# Side-chain swaps in a minibinder against a streptococcal LURP-one-related protein

A leucine on a loop of the target, touched by two helices of the starting minibinder, was the landmark of this site. The target was a LURP-one-related/scramblase family protein from Streptococcus.

Target sequence: MKFVVNYAGSLVYQAFDVIDEAGKLAYKIRGNTLMFGAKTTIFNADDQELALLKQKISLTHYSYNILRDDQLIANVTKKNLSLKPKFTITGLDWSVEGKFLSREYKLFNNNGEVIAIINRQGLLQEGAYAFELIDQTVDPVTILAVLTAIDAALMQK

Starting binder: SAARGLALYLFPYIFWFIRDSREYYRARGRRADRRLGRRIRRAYRAARRLQDDFLVNGVSAEESKRRLAPIERELLRIADELEAD

Modelled complex:
Amino acid sequence: MKFVVNYAGSLVYQAFDVIDEAGKLAYKIRGNTLMFGAKTTIFNADDQELALLKQKISLTHYSYNILRDDQLIANVTKKNLSLKPKFTITGLDWSVEGKFLSREYKLFNNNGEVIAIINRQGLLQEGAYAFELIDQTVDPVTILAVLTAIDAALMQK
Amino acid sequence: SAARGLALYLFPYIFWFIRDSREYYRARGRRADRRLGRRIRRAYRAARRLQDDFLVNGVSAEESKRRLAPIERELLRIADELEAD
């Protein structure tokens, strides 16, 4: 199962439309991740809220809380302790490896099994990226929330 | 419209890619290959010129998309070098 994440917004906020394999709108991502305390929401095609990303205020690092039904399910934290960013995904206990600038990376569960594969789409397809769901027991909305948090953290200074 | 789409999608995408590339480059400090820095700046100037051509000189959205493609390819090559370490 593969989803394409297309840009749908302006320079001042993230907005994406998420397209399924049938070419149908599956999800919408709406928010502004350029400001402290930014709020980003994931909707289904009928504008019902499925997940909320809230930037967690920190003096030392950039992180995002992921909420579903007002419950904290995960936190994504970017660490800039080396030449390359590293991400910690707590709550879900996932890990991420690969090339973040190129948007070519994978998500892994706590047993080291691949959950999803992320690839850049490029200009001609007008997409930010695509992800392929490898572990079909995982909700695509949860994956999308984690990917959105990673992307938002990469855009922070 | 295609012009609105280009303003909403492709130029922001390219400028964000350039910005991210600059941040990766700066994180290397004095060990950075200065040729990568010059290539990033060249990509920025090319993208700015094309944006001006689109906004002021009547270059179509479709032609702008075609001219952005080589800029993206260069940014991808730069990203490969920045992430190889």
């Amino acid at each position: 199962m593969k989803f394409v994440v297309n840009y749908a917004g302006s320079l001042v906020y993230q907005a994406f439309d998420v397209i399924d394999e049938a070419g149908k709108l599956a999800y919408k991502i709406r928010g502004n991740t350029l400001m402290f305390g930014a709020k980003t929401t994931i909707f289904n095609a009928d504008d019902q809220e499925l997940a909320l990303l809230k930037q967690k205020i920190s003096l030392t690092h950039y992180s995002y809380n992921i909420l579903r039904d007002d419950q904290l399910i995960a936190n994504v934290t970017k660490k800039n302790l080396s030449l390359k960013p590293k991400f910690t995904i707590t709550g879900l206990d996932w890990s991420v490896e690969g090339k973040f600038l190129s948007r070519e990376y994978k998500l892994f569960n706590n047993n080291g099994e691949v959950i999803a594969i992320i690839n850049r789409q490029g200009l001609l397809q007008e997409g930010a990226y695509a992800f392929e769901l490898i572990d079909q027991t995982v909700d695509p909305v949860t994956i999308l929330a984690v990917l959105t948090a990673i992307d938002a953290a990469l855009m922070q200074k | 419209s295609a012009a609105r789409g280009l303003a909403l999608y492709l130029f922001p995408y390219i400028f964000w890619f350039i910005r991210d590339s600059r941040e990766y480059y700066r994180a290397r400090g004095r060990r950075a290959d200065r040729r990568l820095g010059r290539r990033i700046r060249r990509a920025y100037r090319a993208a700015r010129r094309l944006q001006d051509d689109f906004l002021v000189n009547g270059v179509s959205a479709e032609e702008s998309k075609r001219r952005l493609a080589p800029i993206e390819r260069e940014l991808l090559r730069i990203a490969d070098e920045l992430e190889a370490d």

All structures, and every verdict on whether a swap helped, hurt or made no difference, were computed rather than measured.

The binder's first and third helices met that leucine, Leu123. Elsewhere the target offered the hydrophobic Leu101 and Met155 and the basic Arg103 and Arg120.

## Step 1: D20Y/E72W

D20Y/E72W underperformed the starting design in silico. Binder Asp20 had formed a salt bridge with target Arg103, and binder Glu72 a hydrogen bond to the target's Leu123 backbone. With both acids replaced by bulky aromatics, the binder could not be placed reliably, and neither swap could be singled out.

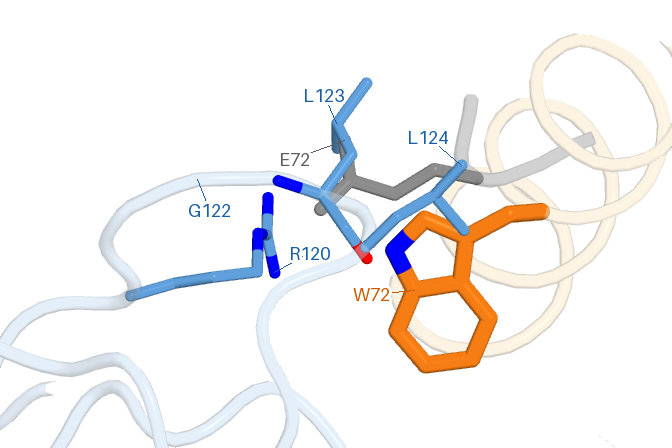
E72W with target Arg120, Gly122 and Leu123; close-ups show the old side chain in gray, the new in orange and target residues in blue. These views use one predicted model apiece and draw its polar contacts as dashes; only those that persist from model to model count as bonds in the text.

## Step 2: P12R/Y13F/W16R

P12R/Y13F/W16R brought a predicted gain and became the running best. Binder Tyr13 had hydrogen-bonded to target Arg120 and touched Tyr7 and Leu123; phenylalanine, lacking the hydroxyl, lay against target Arg103, Arg120 and Met155. Both new arginines gave up their predecessors' contact with target Leu11, Arg12 merely grazing target Leu34.

Binder Arg16 added a hydrogen bond to the target backbone at Met155, and binder Arg19 one at Lys157. This end of the target may welcome hydrogen-bond donors, though the credit belonged to the three swaps together.

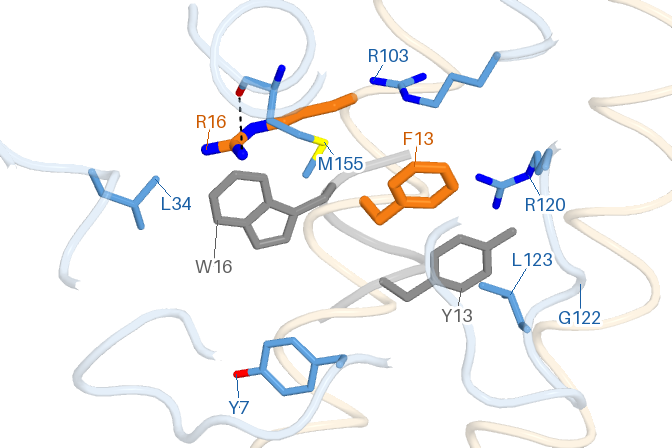
Y13F and W16R with target Arg103, Arg120 and Met155.

## Step 3: L10T

L10T was expected to reduce affinity sharply. Binder Leu10 had rested against target Leu123, whereas threonine touched target Gln125 and hydrogen-bonded to its backbone. Binder Ile14 also lost Leu123, suggesting that a short, branched side chain held this loop poorly.

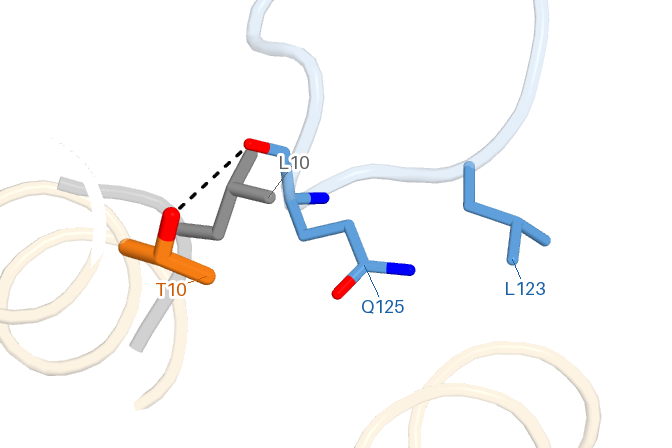
L10T with target Leu123 and Gln125.

## Step 4: A79I

A79I produced a large predicted loss. Binder Ala79, in the third helix, had fitted against target Leu101; isoleucine found no lasting partner, and the binder shifted, its Leu10 and Ile14 leaving target Leu123. There was probably room for little more than a methyl group.

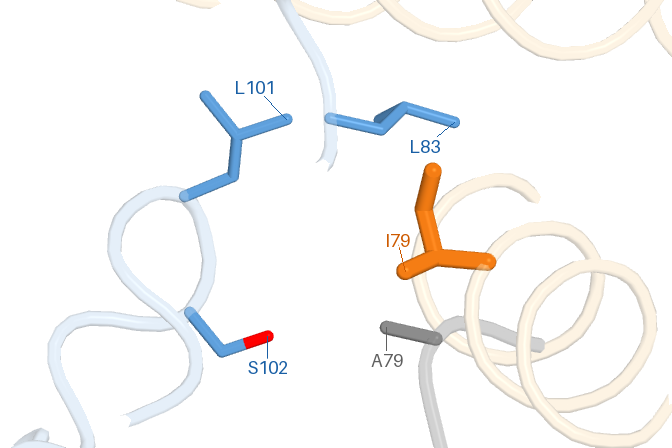
A79I with target Leu83, Leu101 and Ser102.

## Step 5: Y24F/E83Q

Y24F/E83Q fell short of the running best in silico. The binder's ring at position 24 kept target Leu101 but exchanged target Lys84 for Leu83. Binder Glu83 had hydrogen-bonded to the target backbone at Phe100, Leu101 and Ser102; glutamine kept the bonds to the Leu101 backbone and the Ser102 side chain. A carboxylate plausibly suits this run of backbone amides better, although the swap was not tested alone.

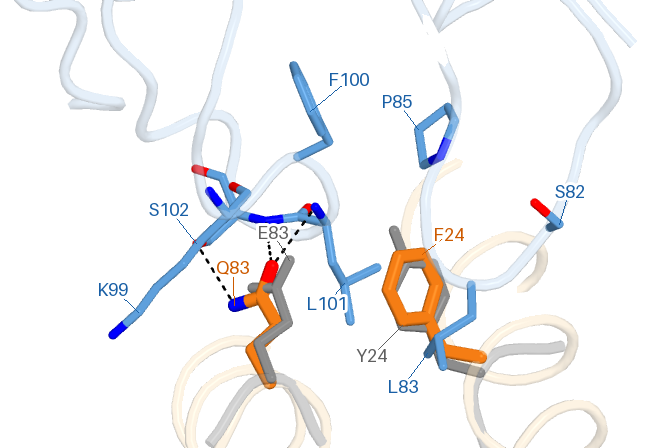
E83Q and Y24F with target Leu83, Phe100, Leu101 and Ser102.

## Step 6: D20N/A27M/E72W

D20N/A27M/E72W underperformed badly in silico. In the running best, binder Glu72 had paired with target Arg120 and bonded to the Leu123 backbone; tryptophan touched both residues but made neither polar link. Binder Asn20 remained peripheral and Met27 reached target Ser82, while binder Tyr24 and Leu82 lost target Leu101. Either set of lost contacts could have mattered.

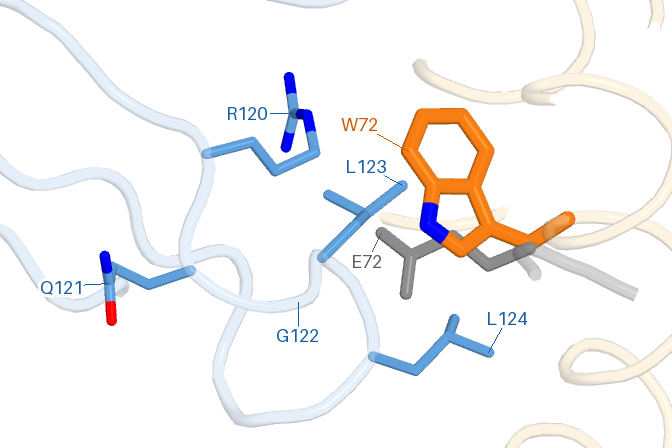
E72W with target Arg120, Gly122 and Leu123.

## Step 7: R16Y

For R16Y, the prediction was a loss. Tyrosine still leaned on target Met155, but the hydrogen bonds from binder positions 16 and 19 to the target's Met155 and Lys157 backbones disappeared. This lone swap suggested that arginine offered polar contacts that a ring could not replace.

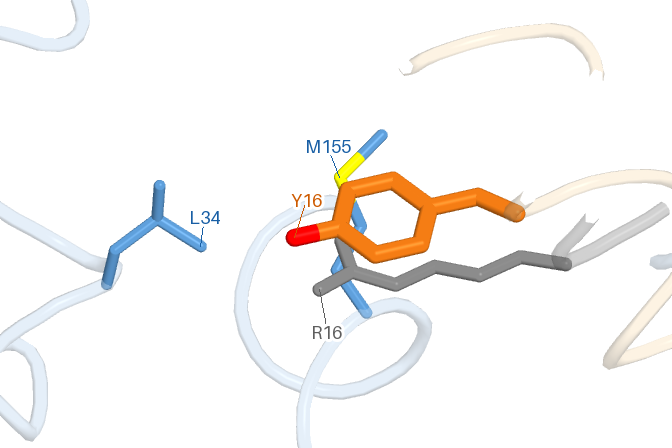
R16Y with target Leu34 and Met155.

## Step 8: I14Q/L68I/D80E

A steep predicted loss followed I14Q/L68I/D80E. Binder Ile14 had pressed against target Leu123, while binder Leu68 and Asp80 had only brushed the target. Making a hydrophobic contact polar may have been costly, but no dependable model of the complex emerged to show it.

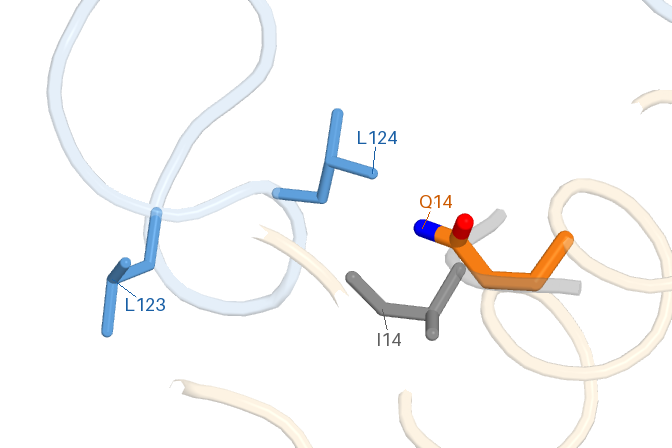
I14Q with target Leu123 and Leu124.

## Step 9: L10K/F17Q

L10K/F17Q outperformed the running best in silico and was carried forward. Both first-helix swaps traded hydrophobic contact for hydrogen bonds to the target backbone: Lys10 at Leu123 and Gln125, and Gln17 at Leu101. Unlike threonine, lysine was apparently long enough to engage Gln125 without abandoning Leu123, though its share of the gain was not isolated.

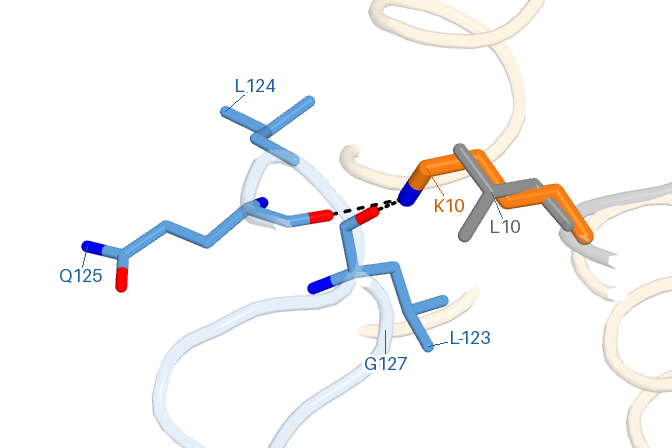
L10K with target Leu123, Leu124 and Gln125.

## Step 10: I14L/A27I/E72K

I14L/A27I/E72K was expected to reduce affinity greatly. Binder Glu72 had lain against target Leu123, with binder Ile14 and Ala27 making only light contacts. A positive charge near target Arg120 was a possible culprit, but the variant's placement was too uncertain to tell.

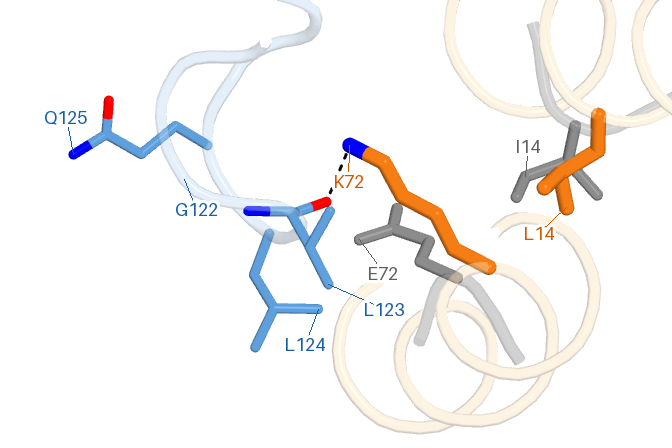
E72K and I14L with target Gly122, Leu123 and Leu124.

## Step 11: Y24M/E72F

Y24M/E72F left predicted affinity about level and was not kept. Binder Met24 retained target Leu101 but lost Lys84, and binder Phe72 met target Leu124 instead of Leu123. A new salt bridge between binder Asp80 and target Arg120 may have compensated.

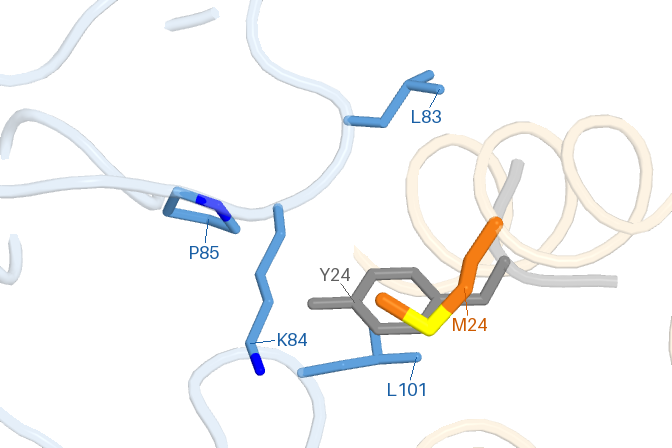
Y24M with target Lys84, Pro85 and Leu101.

## Step 12: A69G/R73Y

A69G/R73Y made no appreciable difference in silico, so the running best stood. Both third-helix positions lost touch with target Leu124, implying that those contacts contributed little.

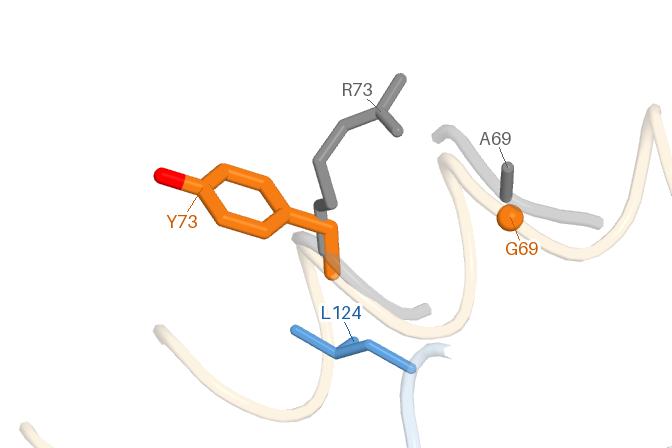
R73Y and A69G with target Leu124.

## Step 13: Q17P/D20F/A69E

Q17P/D20F/A69E incurred a heavy predicted loss, with no trustworthy binding arrangement. Binder Asp20 and Ala69 had been marginal contacts, but Gln17 had bonded to the target's Leu101 backbone. Proline cannot make that bond and tends to break helices, making it a likely but unproven cause.

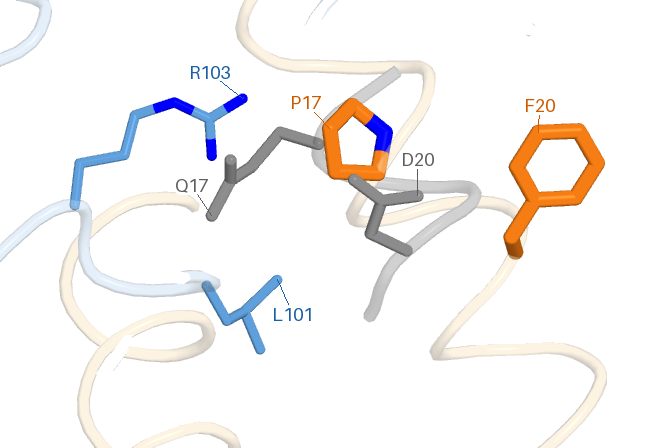
D20F and Q17P, overlaid on the earlier design's pose, with target Leu101 and Arg103.

## Step 14: E72D

E72D was expected to enhance affinity and became the running best. Since step 9, binder Glu72 had touched target Leu123 without pairing with Arg120; aspartate did both. Being one methylene shorter, it probably positioned the same charge better. Binder Tyr9 also gained target Met155, and binder Tyr24 gained target Pro85.

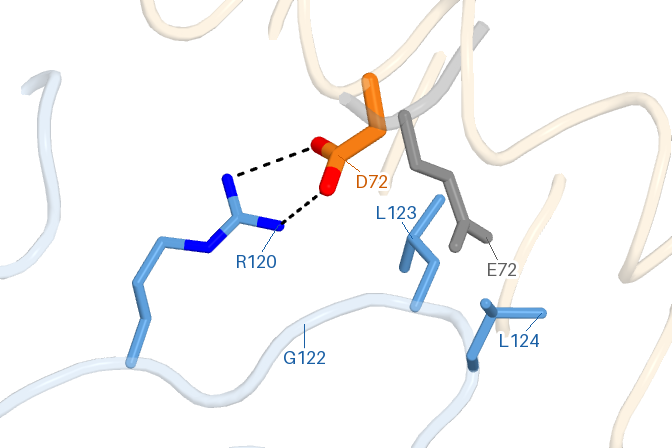
E72D with target Arg120 and Leu123.

## Step 15: R12Y/Y24E

R12Y/Y24E underperformed by a wide margin in silico. Binder position 12 kept target Met155, but Glu24 held only target Leu101, losing the ring's contacts with Lys84 and Pro85. Binder Asp80 also came close to the like-charged target Glu104. Lost packing and repulsion may both have contributed.

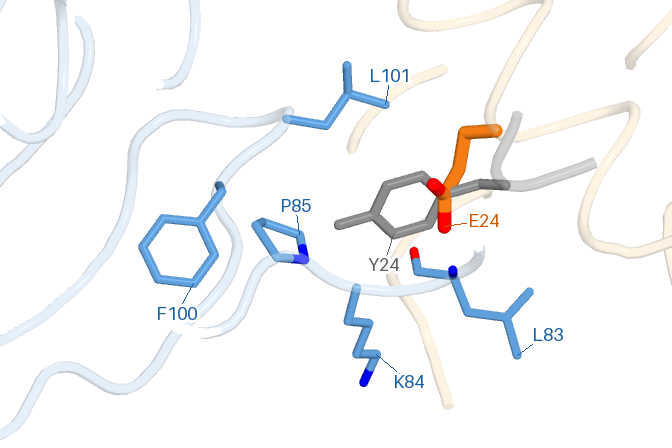
Y24E with target Lys84, Pro85 and Leu101.

## Step 16: L8A/S21A

L8A/S21A was predicted to be roughly neutral and was not adopted. Shortening binder Leu8 loosened its contact with target Leu11, while position 21 still only skimmed target Leu101. Neither side chain appeared essential.

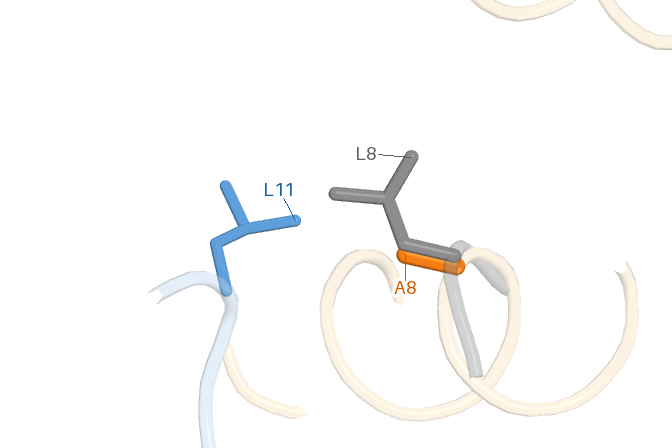
L8A with target Leu11.

## What this target wants from a binder

The best design came from step 14 and carried L10K/P12R/Y13F/W16R/F17Q/E72D. It far outperformed the start in silico, with a confidently modelled interface.

Final binder: SAARGLALYKFRFIFRQIRDSREYYRARGRRADRRLGRRIRRAYRAARRLQDDFLVNGVSAEESKRRLAPIDRELLRIADELEAD

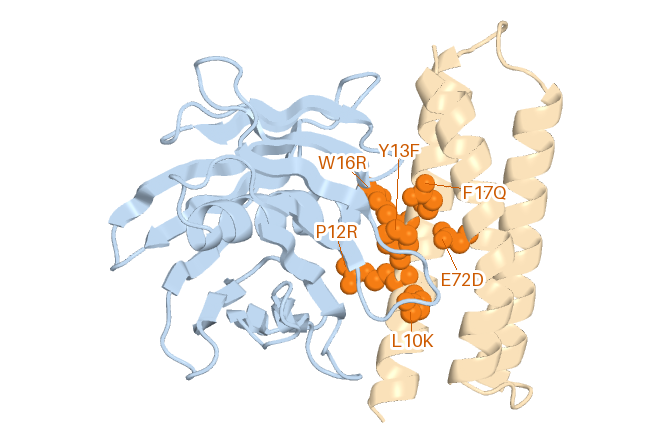
The final complex, with the target pale blue, the binder pale orange and side chains that differ from the start as orange spheres.

In the binder's first helix, the predictions favored long polar side chains able to reach the target backbone, with Lys10 at the Leu123 loop and Gln17 at Leu101 introduced as a pair. They preferred arginine to tyrosine at position 16, beside target Met155. Binder Phe13 lay against the target's two arginines, and Tyr24 against its Lys84, Pro85 and Leu101, though neither ring was tested alone. In the third helix, they favored a short acid at 72 facing target Arg120, alanine at 79 against target Leu101, and probably glutamate at 83 for the neighboring backbone.

The clearest swaps to avoid were threonine at 10, tyrosine at 16 and isoleucine at 79. Glutamine at 14, proline at 17, glutamate at 24, and tryptophan or lysine at 72 were also suspect, but their predicted losses came only in combination with other swaps.